# Fitting a minibinder to the strands of CheW

The surface this binder covers is made mostly of beta strands, with a short helix and a few loops alongside, and it mixes hydrophobic side chains with charged ones. It belongs to CheW from Sphingomonas, a coupling protein in bacterial chemotaxis.

Target sequence: MSGASDIQVVVFGLGDEEFALPVTTVREILDHRNAYRVPHAPDWFLGLTDVRGDSVPMVDLRVRLGMPPVEPTLTTRVLVVDVAGGEGKPLALGMVVDRVLDVATFPAESVEGAPDLGGRWRSEQIEAILRRGAGFVALLDPARLFGADGAEAALADLGMAA

Starting minibinder, 94 residues: QRYRVFKSIGFPIEDEDGNEWIFFFLRFWPEDDEDEDRIYDVAHNVRADREDDDDFDEEDADYEFEEDGYRYYLYFYYDEDYGLISIRRIRRRR

Structure prediction before any mutation:
């Protein structure tokens, strides 16, 4: 019986799929910068960027979730989010997404626990499902996305090297 | 208004120290932008209830809107180093 209160989220797209993050985890949304490509880095790591004086690691969220990468477009955005840094210190992270769709409130009755979605996404990465019309939006938790395989620690090391 | 705004919304949030911030999201074109395919998003937190500088007159606001019984006056800053339009300051009036 989770999801007893309304939730405010940023809704974004990757391909035909819709995802969300709580607004409390999002520091800002930026336009994409074409100078981000790093040809020798791991396939999901795009490099470091300077955001208002802070060095922020950039991640291709499609690739992090096992989707094929795409070239940036006029709608490509970067979600700058807070992620736990492995020692309780927050880590700022730039997540590249295909587009930002909306920023909205979902009523508590539209929030459902994260079922097994049948093969595309692992339920461990999805905190909840938000109903919207005839479709669903997958609510992500940045800690679940990056905390399970040491990626969070690697990103923290990269951010500190700047 | 100087901007053609498609959506404007603000969500009050509270930080760990109890300070009030407003998470704003704006989707717009700048009025002088000849490329009508370019839609800009501005989304970030702005400290509520700061009145640090009397130089910000309401008639000089870049955008204003009403929500939840308040009128917001937003003052933009273009950060050329990052290519960003940001909300530098707000005024909130009942």
């Amino acid at each position: 019986m989770s999801g007893a209160s309304d939730i405010q989220v940023v809704v974004f797209g990757l391909g035909d799929e819709e995802f969300a993050l709580p607004v409390t985890t999002v520091r800002e949304i930026l336009d994409h910068r074409n100078a981000y490509r790093v040809p020798h880095a791991p396939d999901w790591f795009l490099g470091l960027t300077d955001v208002r004086g802070d060095s922020v690691p950039m991640v291709d969220l499609r690739v992090r979730l096992g989707m094929p990468p795409v070239e940036p477009t006029l709608t490509t955005r970067v979600l700058v989010v807070d992620v736990a840094g492995g020692e309780g210190k927050p880590l700022a992270l730039g997540m590249v997404v295909d587009r930002v769709l909306d920023v909205a409130t979902f009523p508590a009755e539209s929030v459902e626990g994260a079922p097994d979605l049948g093969g595309r996404w692992r339920s461990e990465q999805i905190e909840a499902i938000l109903r919207r019309g005839a479709g669903f939006v997958a609510l992500l938790d940045p800690a679940r996305l990056f905390g399970a395989d040491g990626a969070e620690a690697a990103l923290a090391d990269l951010g500190m090297a700047a | 208004q100087r901007y053609r705004v498609f959506k404007s919304i603000g969500f009050p949030i509270e930080d760990e120290d109890g300070n009030e911030w407003i998470f704003f999201f704006l989707r717009f074109w700048p009025e002088d932008d000849e490329d009508e395919d370019r839609i800009y998003d501005v989304a970030h937190n702005v400290r509520a209830d700061r009145e640090d500088d009397d130089d910000f007159d309401e008639e000089d606001a870049d955008y204003e809107f009403e929500e939840d019984g308040y009128r917001y006056y937003l003052y933009f800053y273009y950060d050329e180093d990052y290519g960003l339009i940001s909300i530098r300051r707000i005024r909130r009036r009942r």

Each trial applies one or more edits to the baseline, meaning the best design so far. All structures and outcomes are computed predictions rather than measurements.

## The binder's sheet and the CheW strands

Is K7L+D37R+Y40E tolerated without loss of affinity? No, predicted affinity drops. In the starting design, binder K7 forms a salt bridge with CheW D102 and a hydrogen bond to the backbone of CheW V103. Binder D37 and Y40 only graze CheW L74 and D31, respectively. The variant cannot be placed reliably on the target. Leucine can make neither of the lysine's polar bonds, which may matter, but the three edits cannot be judged separately.

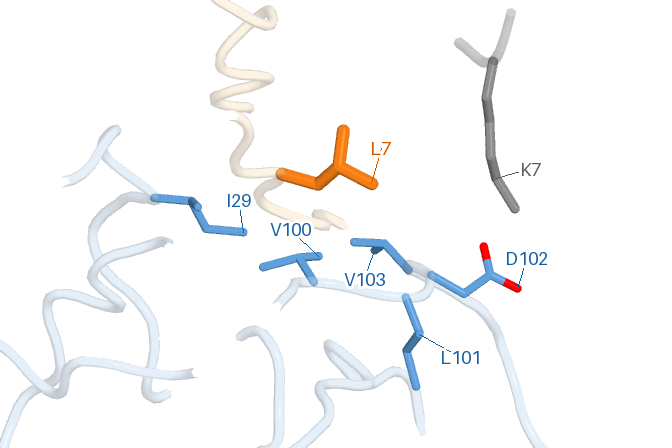
K7L laid onto the earlier pose, with the old side chain in gray, the new one in orange, and CheW I29 and V100 to V103 in blue. These views use one predicted model apiece and draw its polar contacts as dashes; a bond that most other predictions lack is treated as absent in the text.

What does E64Y do to the strength of the complex? Nothing notable, according to the prediction. Position 64 lies on the binder's fifth strand, where neither glutamate nor tyrosine keeps a consistent contact with CheW. The starting design remains the baseline.

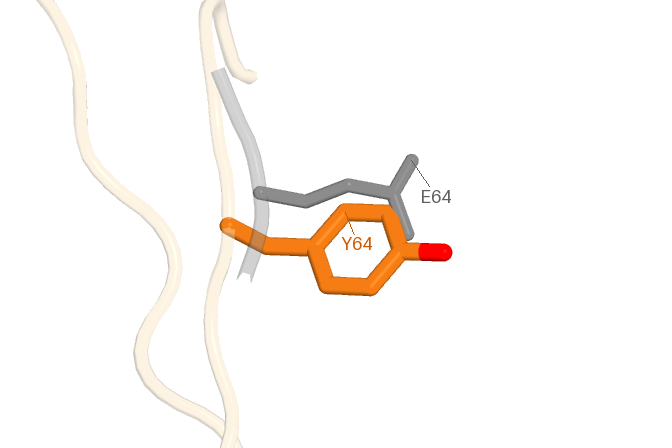
E64Y, with no CheW residue near enough to draw.

True or false: the H44I variant would outperform the baseline in binding CheW? True, it is predicted to bind better. On the binder's fourth strand, H44 rests against CheW E28, whereas isoleucine just brushes CheW R27. These contacts do not explain the gain. H44I joins the baseline.

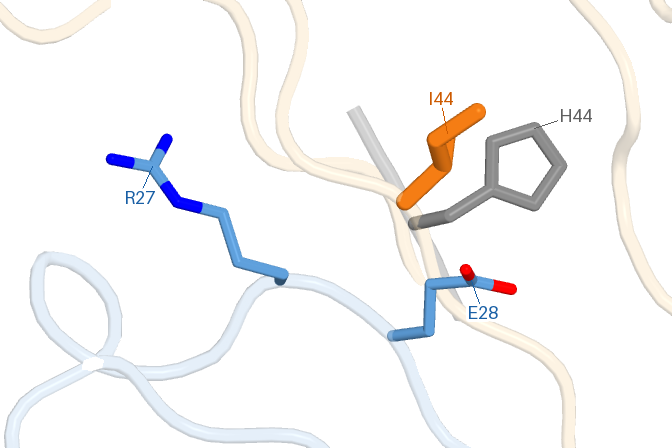
H44I beside CheW R27 and E28.

Say we put A43F into the binder: gain, loss, or no real change? A large predicted loss. Binder A43 lies against CheW I29, and the two are hydrogen bonded backbone to backbone, as neighboring strands in a sheet are. With phenylalanine, no dependable binding arrangement emerges. The ring probably lacks room among the side chains that surround it in this baseline.

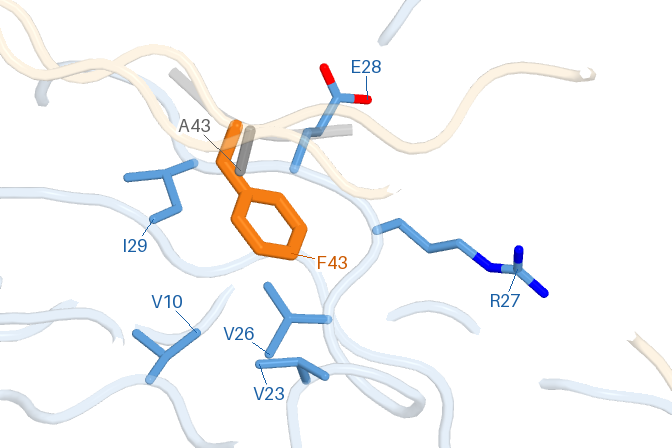
A43F among CheW V10, V23, V26 and I29.

Is binding preserved in the F23P variant? No, it is predicted to be reduced. F23, on the binder's third strand, covers a hydrophobic patch formed by CheW V10, V23 and V26, and the proline variant has no clear placement. Removing the large ring may leave those valines poorly covered. Proline also lacks the backbone NH that strands use for pairing.

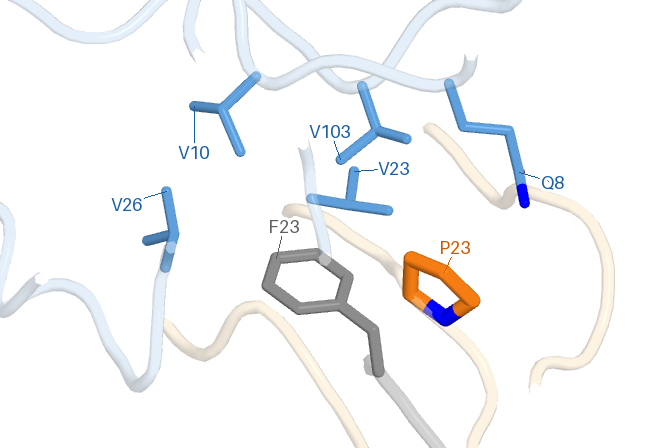
F23P facing CheW V10, V23 and V26.

## Around CheW R77 and the binder's sixth strand

Does D41E improve complementarity at the interface? No, modelled binding becomes much worse. D41, on the binder's fourth strand, sits against CheW R77 and forms a salt bridge with it, while the variant finds no convincing pose. Glutamate has the same charge and one more methylene, so the site appears sensitive to reach.

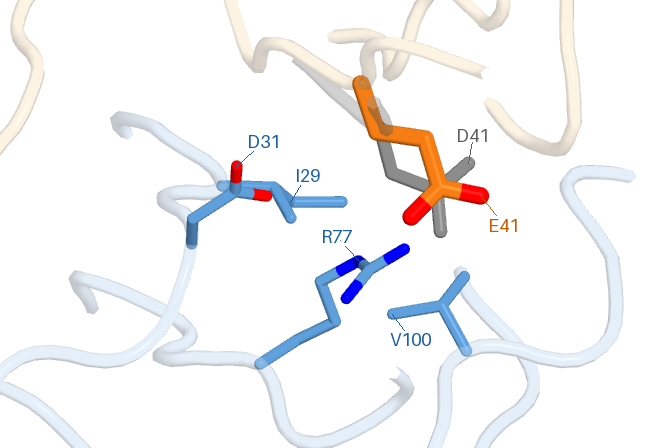
D41E laid onto the earlier pose, near CheW I29, D31 and R77.

Can the binder take D79P without losing affinity? No, predicted affinity falls sharply. D79, on the binder's sixth strand, has no lasting contact with CheW, yet the variant's position on the target becomes uncertain. Lost contacts cannot account for this. Proline may instead distort the binder's own strand.

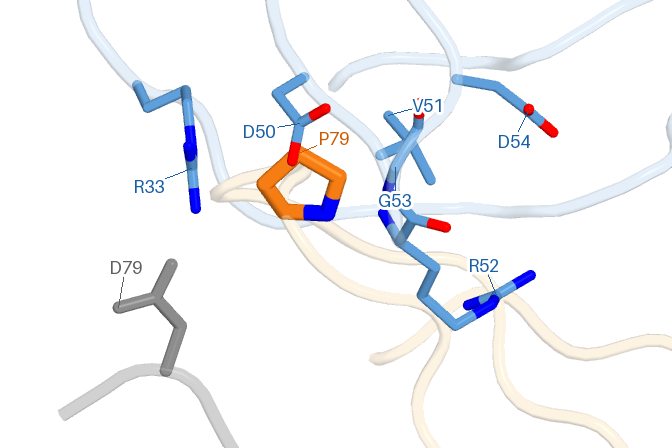
D79P laid onto the earlier pose, with CheW R33 and D50 to D54.

## The valine patch and its neighbors

What does A43F+N45F+L84R do to the strength of the complex? It weakens it greatly in the prediction. In the baseline, binder A43 pairs with CheW I29, binder N45 hydrogen bonds to the backbones of CheW V26 and R27, and binder L84 leans on CheW L30. The variant yields no trustworthy pose. Since A43F alone already carries a large penalty, this says little about the other two edits.

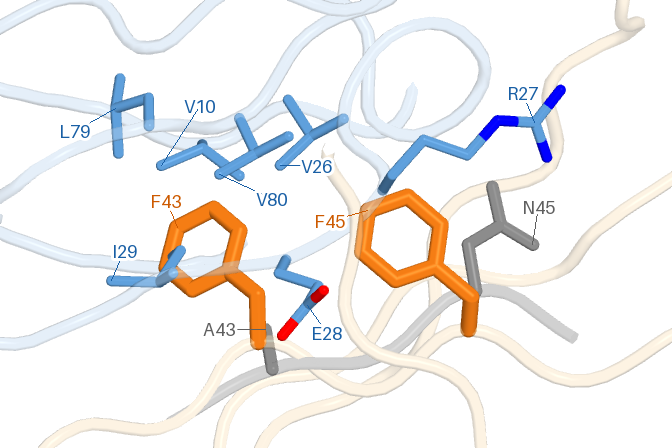
A43F and N45F laid onto the earlier pose, near CheW V10 and V26 to I29.

True or false: A43V would bind CheW better than the baseline does? False, it is expected to fall far short. Alanine fits against CheW I29, but the valine variant has no well-defined docking position. Even modest extra bulk, branching right next to the backbone, seems hard to accommodate in these surroundings.

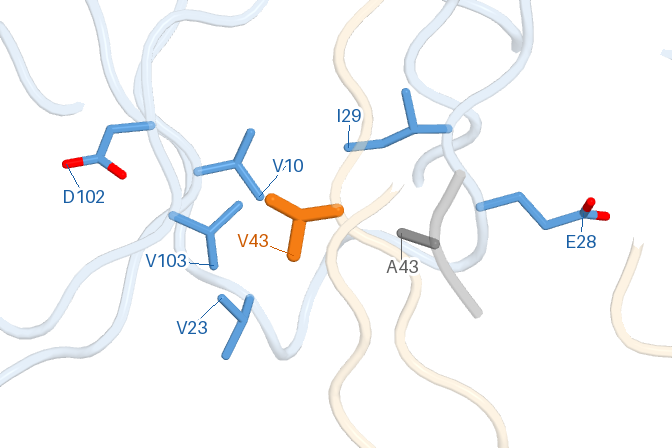
A43V laid onto the earlier pose, near CheW V10, V23, I29 and V103.

Suppose we build in F6R+F23P+A43F: does binding gain, lose or hold steady? It is predicted to gain. The binder shifts, and its F43 now contacts CheW V10, V23, V26, E28, I29 and V103, which includes the patch that binder F23 used to cover. Binder P23 keeps only CheW V23. Binder R6 hydrogen bonds to the backbone of CheW L101, where F6 had no stable partner.

Nearby, binder K7 loses its bonds to CheW D102 and V103, binder S8 engages those residues instead, and binder F11 gains a backbone hydrogen bond to CheW Q8. F23P and A43F each hurt alone, so a plausible reading is that the patch has room for one ring, and shrinking position 23 lets position 43 supply it. The share owed to F6R is not isolated. All three edits enter the baseline.

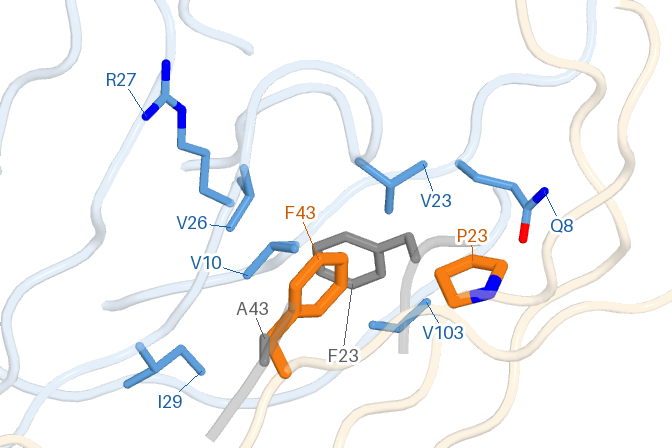
A43F and F23P with CheW V10, V23, V26, I29 and V103.

## The loop by CheW Q8 and the bridge to R77

Does binding survive G10P intact? No, it is heavily reduced in the prediction. Binder G10 sits in a loop, in light contact with CheW Q8 and V103, and the variant cannot be positioned with confidence. Glycine allows backbone angles that proline forbids, so the loop may no longer take the shape it needs.

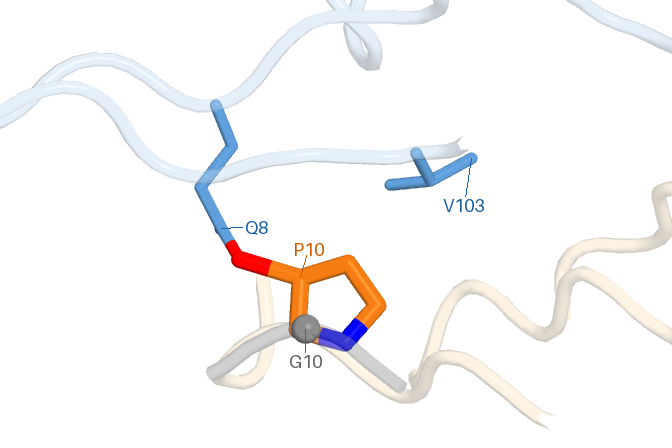
G10P next to CheW Q8 and V103.

Does D41L make for a better fit with the target? No, computed binding worsens greatly. In this baseline, binder D41 touches CheW I29 and R77 and forms a salt bridge with the arginine. Leucine settles against CheW V26 and I29, and the backbone hydrogen bond from binder I39 to CheW R77 disappears, as does the bond from binder R6 to CheW L101. Binder D37 picks up a salt bridge with CheW R77, but that is apparently no substitute.

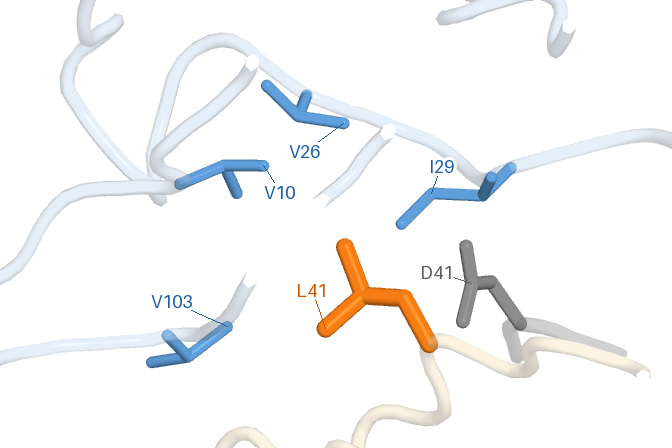
D41L with the old binder laid onto the new pose, near CheW V10, V26, I29 and V103.

Is F11K+L84R tolerated with affinity intact? Yes, and predicted affinity even improves. Binder K11 keeps the backbone hydrogen bond to CheW Q8 and the contact with CheW T105, though it no longer packs against that glutamine. On the binder's seventh strand, R84 forms a salt bridge with CheW D31, where the baseline's leucine has no regular contact. Binder D79 also gains a salt bridge with CheW R52, while binder D81 loses a backbone hydrogen bond to CheW R33. Better charge pairing may explain the gain, but neither edit can claim it alone. Both are carried forward.

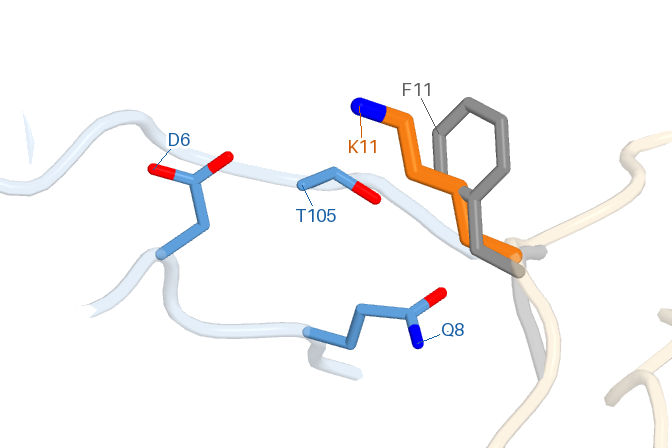
F11K beside CheW D6, Q8 and T105.

How does D41E affect the strength of the complex on this baseline? It is again predicted to weaken it severely. Binder E41 keeps the salt bridge with CheW R77 but loses the aspartate's packing against it. Binder R6 also lets go of CheW L101, although binder R27 and R84 gain hydrogen bonds to the target's backbone. Together with the leucine result, this suggests that position 41 needs both a negative charge and a short side chain.

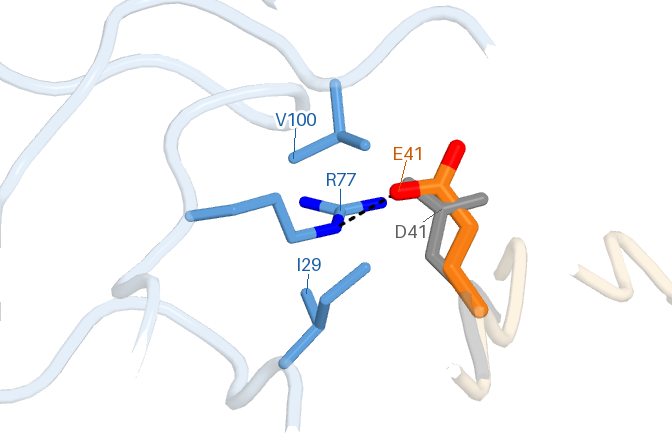
D41E with CheW I29, R77 and V100.

## The fourth strand and the CheW backbone

True or false: I44H, which restores the starting residue, would outdo the baseline? True, predicted binding improves. Neither side chain holds a contact with CheW in this pose, and the variant loses the bridge from binder D79 to CheW R52, along with contacts from binder Y82 to CheW L30 and R52. The contacts offer no explanation, and the preference at position 44 seems to depend on the rest of the design. Histidine returns to the baseline.

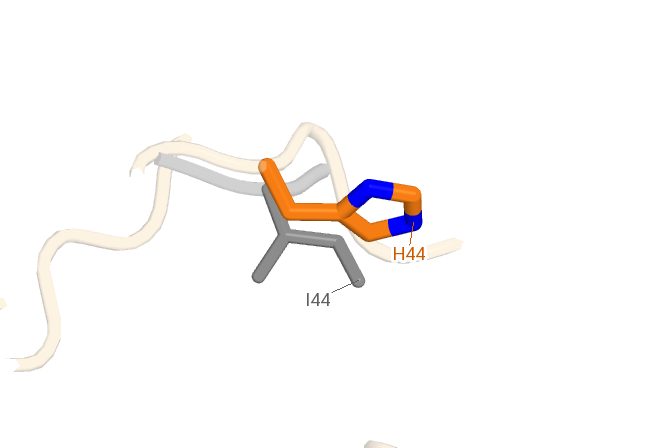
I44H, with no CheW residue close enough to show.

Say we introduce I13L+N45D: gain, loss, or little change? A large computed loss. Binder I13 skims CheW Q8 and T24, and binder N45 skims CheW V26. The variant docks differently, with neither new residue steadily engaging the target. Such light contacts hardly explain so large a drop, and either edit could be responsible.

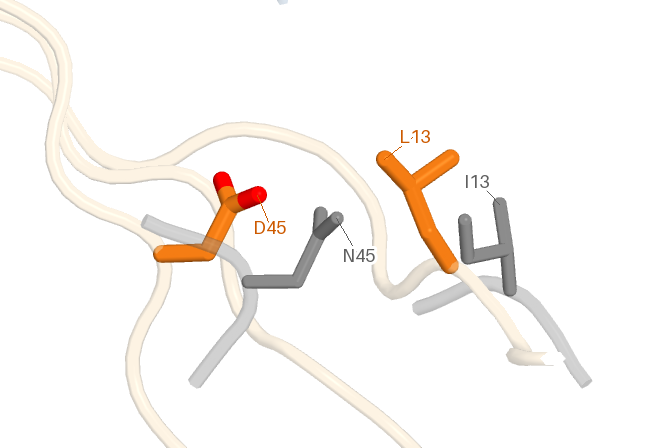
I13L and N45D with the old binder laid onto the new pose and no CheW residue near enough to draw.

Is binding maintained with R6S+R27Y? No, it is predicted to fall steeply. Binder R6 and R27 hydrogen bond to the backbone of CheW L101 and V100, respectively, and without them no reliable pose appears. Serine is probably too short to stand in for arginine, and tyrosine has a very different shape and no charge, though their effects are not separated here. The baseline stands.

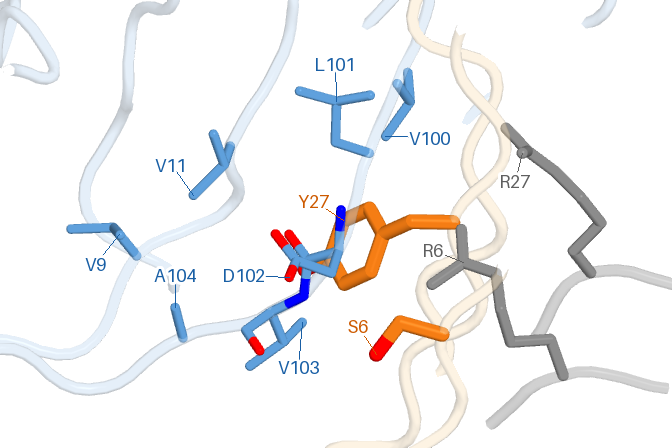
R6S and R27Y laid onto the earlier pose, alongside CheW V100 to A104.

## What CheW asks of a binder

The best design overall carries F6R+F11K+F23P+A43F+L84R. It has a confidently modelled interface and is predicted to bind far better than the start.

Its sequence: QRYRVRKSIGKPIEDEDGNEWIPFFLRFWPEDDEDEDRIYDVFHNVRADREDDDDFDEEDADYEFEEDGYRYYLYFYYDEDYGRISIRRIRRRR

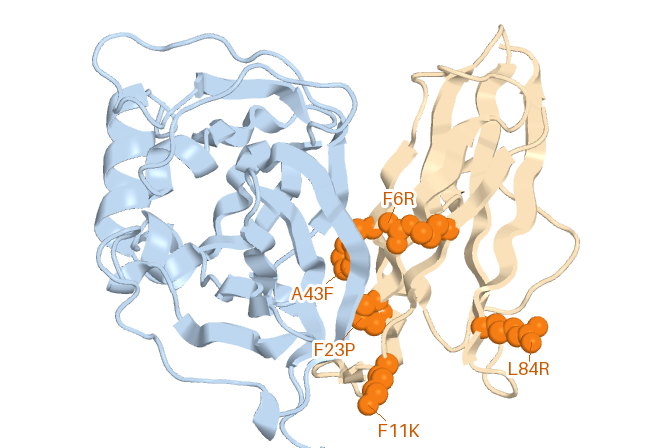
The whole final complex, with CheW in pale blue, the binder in pale orange, and side chains that differ from the start as orange spheres.

The predictions favor a single aromatic ring over CheW V10, V23 and V26. In the best design it comes from binder F43, with the smaller P23 beside it, while binder F25 covers CheW I29 and V100 to V103. They also favor aspartate at binder position 41, facing CheW R77, over either glutamate or leucine.

Around that center, the favored design bonds to exposed CheW backbone through binder R6, S8 and R27, and uses its own backbone at K11 and I39 to hold CheW Q8 and R77. K11 and R84 are favored as a pair, although the salt bridge from R84 is not among the final design's main contacts.

The predictions argue against enlarging binder position 43 while F23 is present, removing that ring with nothing to replace it, or putting proline at binder position 10 or 79. They also disfavor R6S+R27Y and I13L+N45D. Above all, they suggest choosing positions 23 and 43 together, since both face the same hydrophobic patch of CheW.